Interviewer: The surface this minibinder covers on ureidoglycolate lyase from Rhodobacterales combines a hydrophobic patch with loops offering exposed backbone and a glutamate.

The target is: MTGPDITTGQKVTLIAADATVFAPYGRFVTAPDVAGTRLFYSECLHEGPKGAAPVLHTNCVPQAQLPLRCTRIERHPHAAQCFLPLDVSRYVVLVMPSDVRGAPMTEAAIGMVLPGDRGVIFHRNVWHMGASVLDRTGHFAVLMRRGGTQPDDEFRDIPPFFCNDARAARRRKAYHDPDDRALRSRDHTLHPRPFG

The starting binder is: MSSIDELSRRLGPDLAIAILSFDEDDDSDDPVNMAVVINAAGKPILVLRRKRDEDGTVTFNVYNYARGEKETGADVDRVVELAREAA

Predicted starting complex, target first:
């Protein structure tokens, strides 16, 4: 299979953001709810190429449509990378584990939709999709350590991979968790099917 | 009994399962598509991708985060073994 084929590619159903599921790949950046308090993320961002310094830039990401088609993923072997929404409505994060040789395990990929009030930090060396926003064009501030003596940008072409529809998360009505700590989705009449 | 309910029961209180997605085309009582096994420290250790063959038999492709390893076609007994080894 040599080119993209929208009928035969791998698929991921996007889930609502879940910090526990995301933990192997990174952390979400949230604001504290209590006035006068702070949350710190510096320990997540200390890694970088030898000799690197903090670099902050901003970008412009055009609106994408679901299903998202991904044929190229990236990672930064030495740097953690932080994306902070500036005006983003919602955005898609796609991550996957590495095999023993460092290649992406696309069959284990996990996709999430994040709200624009939550940033993301990818751990170093994590395969991820480039920034993709929904609903409207959006902007991020991007913070990572750059400019060291080590190469730190890796890209991999992958067979076509499709991330689809936040509505699939609606069918996830229950976690199975012995401690009952997982949130449960509630299915209400606000999503009725006309005939059933 | 769903395969996830059986896994959760077999894994016991030390290992939890978070369901990631359901197969929208599966009308059975066991529509899970993907799940994550989480250890007592709160760390995800396995990704499970559920497969249903033509005769209705359920197996899992099991992906180990730390070892970067995959095993296909695992039944519930095998998933329990892999989860306990990975815990």

How do they meet?

Designer: The binder's strands and loops lie against target residues including Ile15, Val21, Pro24, Glu107 and Ala108. None of these binders has been made or assayed; structures and outcomes alike are computed. Each mutant is compared with the parent, meaning the best design so far.

Interviewer: Take phenylalanine in place of Leu15, which has no steady target contact, and arginine in place of Glu69, which grazes target Val100 and Met105. Would you call the result a stronger or weaker binder?

Designer: Much stronger in the prediction, so this becomes the parent. The binder shifts and its Arg69 rests against target Val100, while Phe15 finds no steady partner. Arginine's long hydrocarbon stem may suit valine, but neither swap can be credited alone.

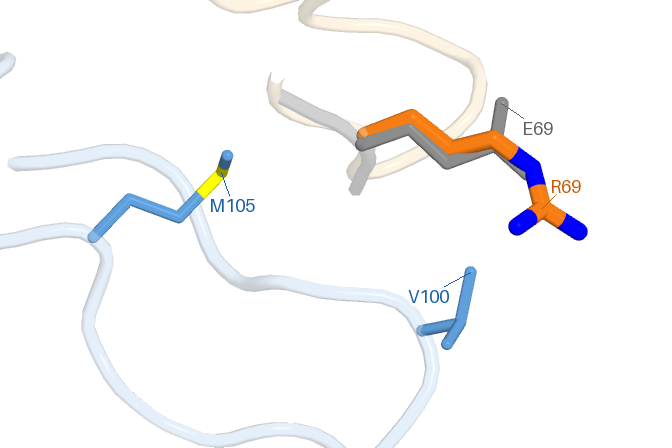
Arginine in place of Glu69 near target Val100 and Met105, with the old side chain gray, the new orange and target residues blue. Here and below, any dashes link polar atoms that lie close in one sampled model; the text counts only contacts that most of the models share.

Interviewer: Binder Ile17 has no lasting contact, and Gly42 skims target Thr20. Would leucine in place of Ile17 and serine in place of Gly42 hurt binding?

Designer: Yes, they're predicted to hurt badly. The pose moves, but contacts at both positions are unchanged and don't explain the loss.

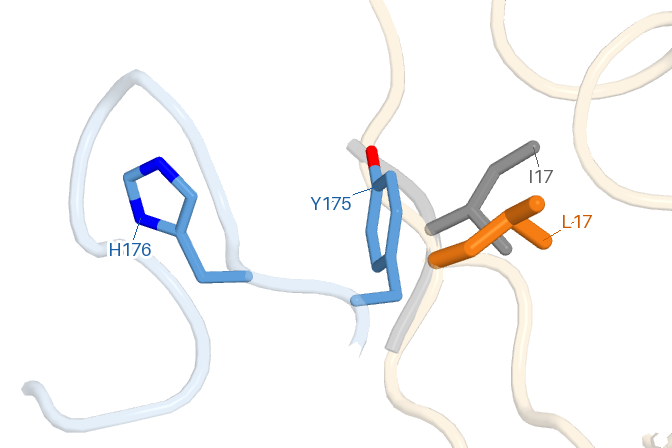
Leucine in place of Ile17, with target Tyr175 and His176.

Interviewer: Binder Leu20 nestles against target Ile15, Val21 and Ile110, and Asn61 brushes target Glu107. Is a mutant with isoleucine in place of Leu20 and lysine in place of Asn61 stronger or weaker than the parent?

Designer: Far weaker, as modelled. Lys61 gains a salt bridge to target Glu107, but Ile20 loses target Ile110. Branching nearer the backbone may fit this patch poorly, though either swap could be responsible.

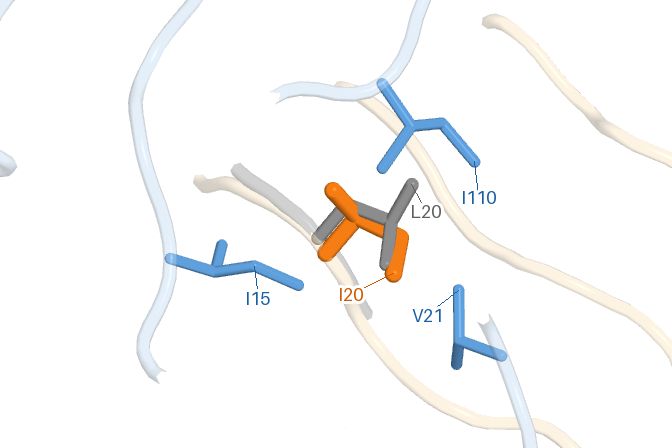
Isoleucine in place of Leu20, with target Ile15, Val21 and Ile110.

Interviewer: The binder's loop residue Glu24 lies against target Arg167, making a salt bridge and a hydrogen bond to its backbone. Should lysine in place of Glu24 bind worse than the parent?

Designer: Yes, it's predicted to be far worse. No reliable pose emerges, so new contacts are unknown, but a positive charge would plausibly repel that arginine.

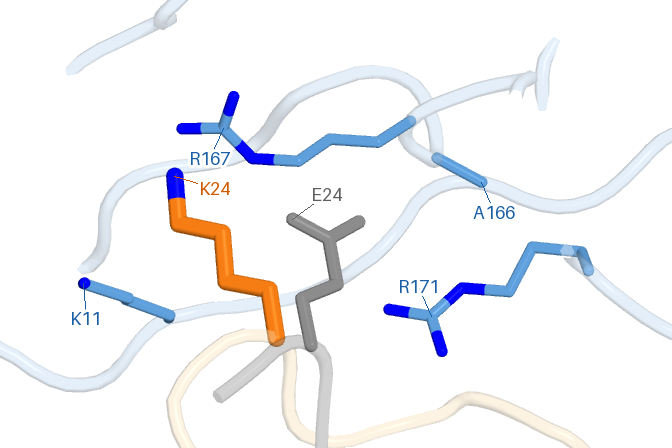
Lysine in place of Glu24, overlaid on the parent's pose, with target Lys11, Ala166, Arg167 and Arg171.

Interviewer: Suppose the first strand has leucine in place of Phe22, which leans on target Ala174. What happens to binding?

Designer: It's expected to weaken. The binder repositions and leucine only grazes target Ala169, suggesting that the ring's reach matters.

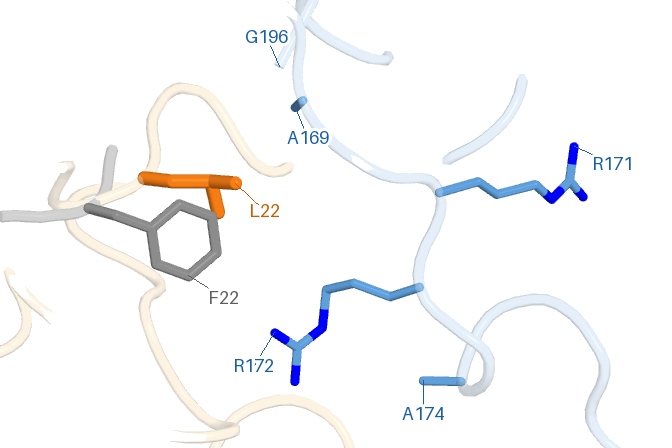
Leucine in place of Phe22, with target Ala169, Arg171, Arg172 and Ala174.

Interviewer: Consider phenylalanine in place of Leu20, on the hydrophobic patch, and glutamine in place of Tyr65, a loop residue covering target Pro24, Tyr25 and Pro97. Stronger or weaker?

Designer: Weaker, by prediction. Phe20 keeps leucine's partners, but Gln65 retains only target Pro97. Lost ring packing is a likely cause, though the swaps aren't separated.

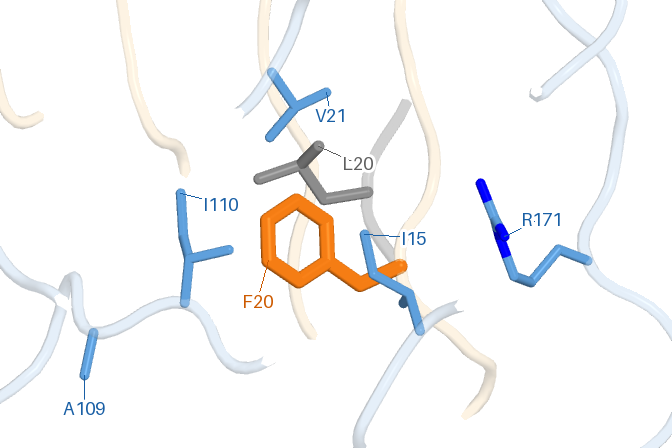
Phenylalanine in place of Leu20, with target Ile15, Val21 and Ile110.

Interviewer: On the binder's second strand, Ile38 just reaches target Thr20. Would methionine in place of Ile38 hurt?

Designer: No, no real effect is predicted, and the parent stays. Methionine's contact is equally faint, which may be why it's tolerated. In the shifted pose, binder Glu24 adds contacts with target Lys11, Ala166 and Arg167, without evident benefit.

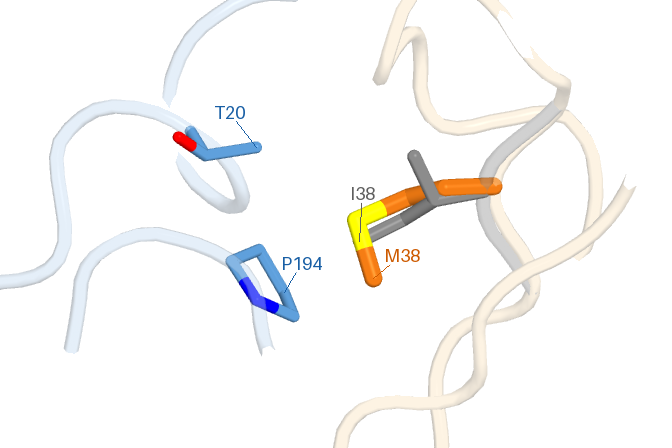
Methionine in place of Ile38, the parent overlaid on the new pose, with target Thr20 and Pro194.

Interviewer: Binder Tyr63, on the fourth strand, sits against target Met105, Glu107 and Ala108 and hydrogen-bonds to that glutamate. With lysine in place of Tyr63 and glutamate in place of Phe15, which lacks steady contact, is the mutant stronger or weaker?

Designer: Far weaker in the prediction, with no dependable pose. Lysine might complement the target's charge, but probably cannot replace the ring's broad surface. The other swap may contribute too.

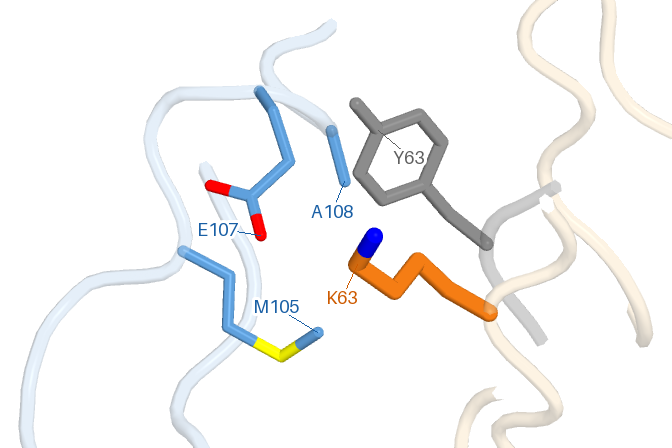
Lysine in place of Tyr63, with target Met105, Glu107 and Ala108.

Interviewer: In deciding what to keep, should we expect worse binding from serine in place of Ala16, which has no stable contact, and arginine in place of Tyr65, over target Pro24, Tyr25 and Pro97?

Designer: Yes, computed binding is worse. Ser16 stays unengaged and Arg65 keeps tyrosine's partners, so the contacts offer no clear explanation. An aromatic ring may simply fit those target rings better.

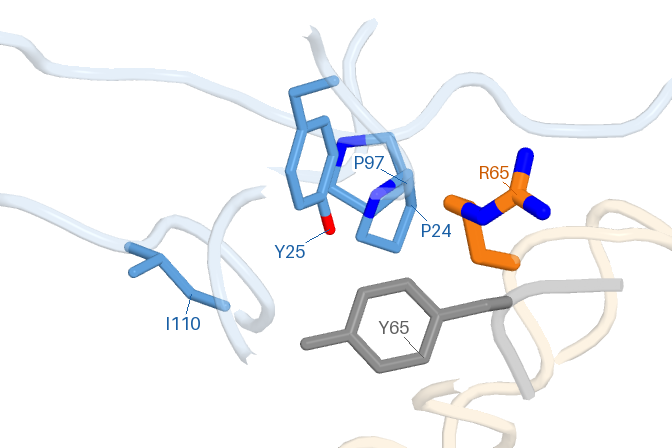
Arginine in place of Tyr65, with target Pro24, Tyr25 and Pro97.

Interviewer: Binder Arg49, on the third strand, hydrogen-bonds to the backbone of target Glu107, a residue Tyr63 also holds. What happens with leucine in place of both Arg49 and Tyr63?

Designer: Predicted binding drops sharply, and the pose is uncertain. Leucine side chains cannot form hydrogen bonds, so greasy bulk alone seems insufficient here.

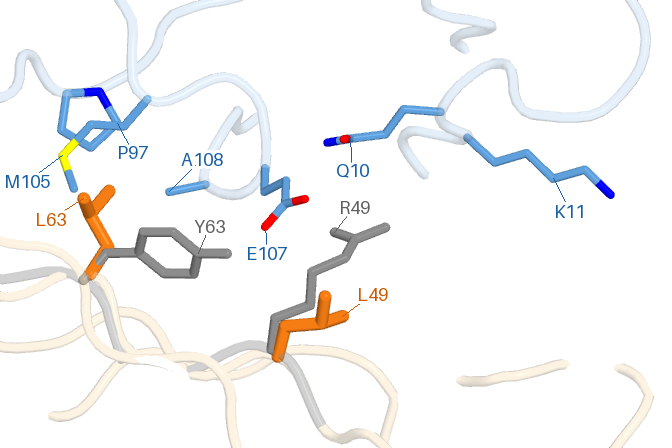
Leucine in place of Tyr63 and Arg49, overlaid on the parent's pose, with target Met105, Glu107 and Ala108.

Interviewer: With glutamine in place of Glu24, the salt-bridge partner of target Arg167, would you call the binder stronger or weaker?

Designer: Much weaker, as computed. The pose changes and glutamine settles against target Ala169 instead. Since it has nearly glutamate's shape, the missing charge is the likely cause.

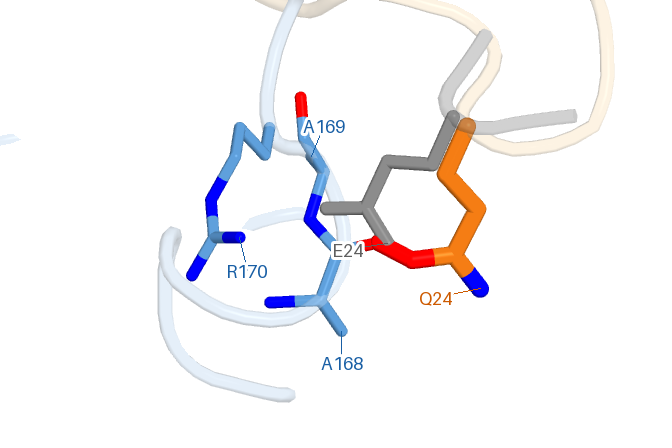
Glutamine in place of Glu24, the parent overlaid on the new pose, with target Ala168, Ala169 and Arg170.

Interviewer: Would phenylalanine in place of Glu24, at that same contact with target Arg167, hurt?

Designer: Yes, the predicted loss is large. The ring meets target Ala169 and Arg170. As the binder moves, its Asp25 gains a salt bridge to target Arg172 and its Tyr65 leaves target Pro97. The new contacts apparently cannot replace the original charge pair.

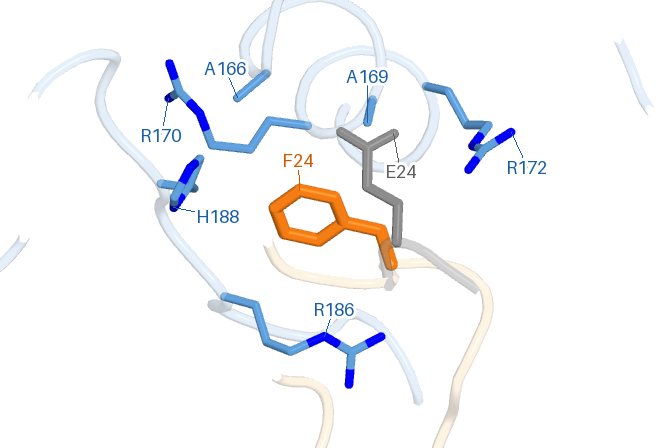
Phenylalanine in place of Glu24, the parent overlaid on the new pose, with target Ala169, Arg170 and Arg172.

Interviewer: Is the mutant with tryptophan in place of Glu24 stronger or weaker than the parent, where glutamate holds target Arg167?

Designer: Far weaker, the prediction says. Tryptophan lies against target Ala169 and Arg172 and hydrogen-bonds to the alanine's backbone. Like the other replacements, it lacks the negative charge this position seems to need.

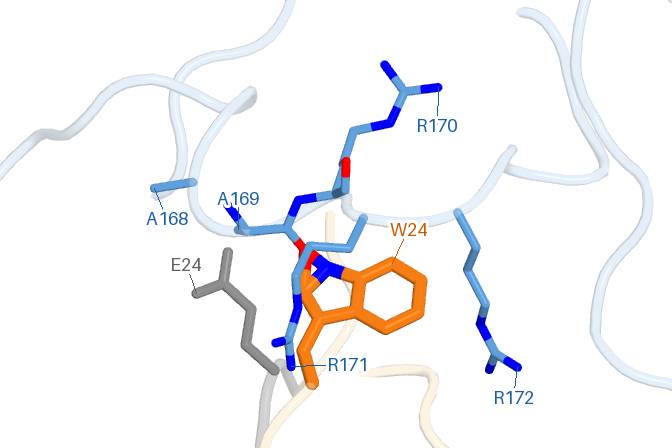
Tryptophan in place of Glu24, the parent overlaid on the new pose, with target Ala169 and Arg172.

Interviewer: Take alanine in place of Phe22, which contacts target Ala174, and tryptophan in place of Tyr65, which contacts target Pro24, Tyr25 and Pro97. Should that bind worse?

Designer: Yes, far worse as modelled. Trp65 keeps those partners and binder Pro44 gains target Thr20, but Ala22 merely brushes target Arg171. Losing Phe22 plausibly matters, as with leucine there, although tryptophan may share the blame.

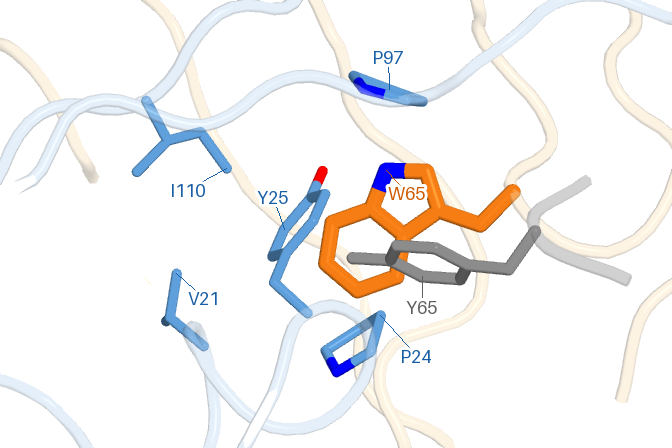
Tryptophan in place of Tyr65, with target Pro24, Tyr25 and Pro97.

Interviewer: Suppose we have isoleucine in place of Pro44, a loop residue against target Val21 and Pro24, and alanine in place of Tyr63, against target Met105, Glu107 and Ala108. What happens?

Designer: Binding is expected to weaken greatly, and no trustworthy pose appears. Alanine removes the ring and its hydroxyl, while losing proline may loosen the loop. Either could be costly.

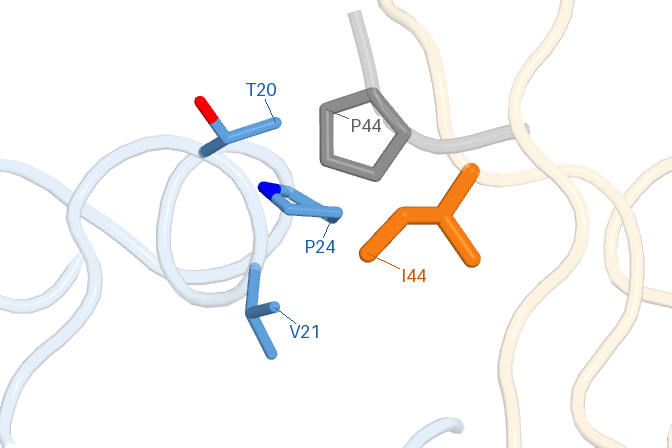
Isoleucine in place of Pro44, with target Thr20, Val21 and Pro24.

Interviewer: Binder Ile38 and Arg67 lightly touch target Thr20 and Val100, respectively. With phenylalanine in place of Ile38 and glutamate in place of Arg67, is the result stronger or weaker?

Designer: Much weaker, by prediction. Phe38 presses on target Thr20 and Val21, while binder Pro44 loses that valine. The ring may displace its neighbor, or the charge reversal may be responsible.

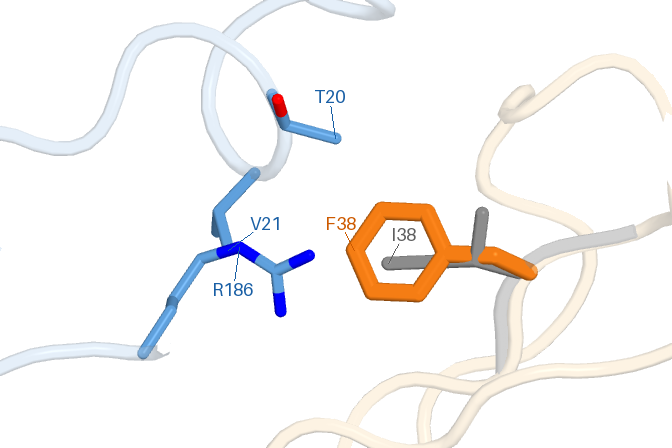
Phenylalanine in place of Ile38, the parent overlaid on the new pose, with target Thr20, Val21 and Arg186.

Interviewer: Gly68, on the binder's fifth strand, shares a backbone hydrogen bond with target Val100. Would methionine in place of Gly68 hurt?

Designer: No, it's predicted to help, and this becomes the parent. Methionine keeps that bond and lies along target Ser98, Asp99 and Val100, probably covering surface glycine leaves open. In the adjusted pose, binder Asn61 hydrogen-bonds to target Glu107. Binder Tyr63 trades packing against that glutamate for target Pro97 and a hydrogen bond to target Ser98's backbone, while binder Tyr65 releases Pro97.

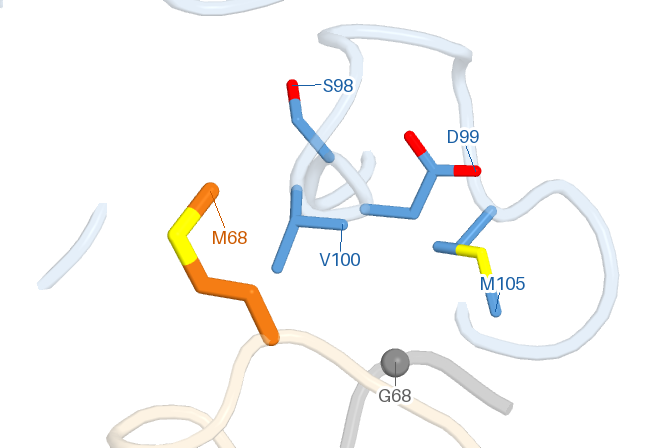
Methionine in place of Gly68, with target Ser98, Asp99, Val100 and Met105.

Interviewer: Is a mutant with glutamine in place of Gly42, the loop residue skimming target Thr20, stronger or weaker than this parent?

Designer: Neither; it's predicted to be about on par, so the swap isn't kept. Glutamine only grazes target Thr20, Leu183 and Arg186, probably too lightly to matter.

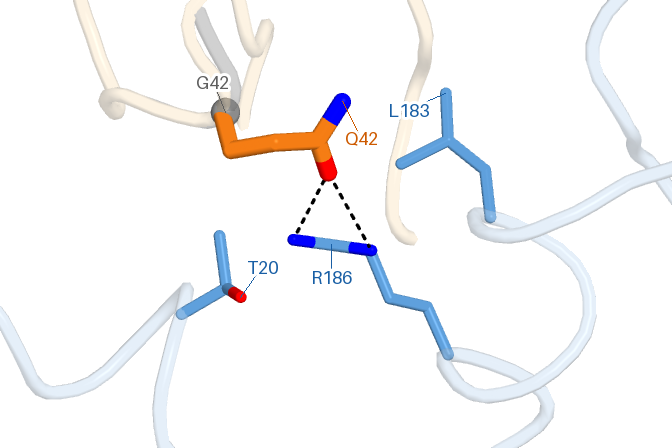
Glutamine in place of Gly42, the parent overlaid on the new pose, with target Thr20, Leu183 and Arg186.

Interviewer: Which design ranks best overall?

Designer: The one with phenylalanine in place of Leu15, methionine in place of Gly68 and arginine in place of Glu69. It is predicted to bind far better than the start, with a confidently modelled interface.

Its sequence is: MSSIDELSRRLGPDFAIAILSFDEDDDSDDPVNMAVVINAAGKPILVLRRKRDEDGTVTFNVYNYARMRKETGADVDRVVELAREAA

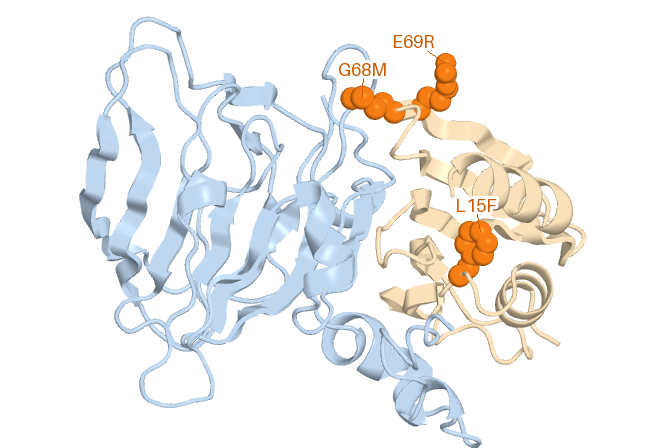
The whole final complex, target pale blue and binder pale orange, with side chains that differ from the start as orange spheres.

Interviewer: What does this target want from a binder?

Designer: The predictions favor hydrophobic packing bordered by specific polar contacts. That means leucine at binder position 20 against target Ile15, Val21 and Ile110, tyrosine at 65 against target Pro24 and Tyr25, and tyrosine at 63 offering both a ring and a hydrogen bond near target Met105. Those preferences come from paired swaps, so they are tentative. Methionine at 68, along the target's Val100 loop, helps on its own, whereas Phe15 and Arg69 are supported only together. Binder Asn61 and Lys70 supply polar partners for target Glu107.

The predictions also favor glutamate at binder position 24 and phenylalanine at 22, although their contacts in the earlier parent aren't among the final model's main ones. They disfavor neutralizing or reversing that charge, shrinking Phe22, or replacing either tyrosine. An added contact is no guarantee of better predicted binding, especially when an existing one is lost in exchange.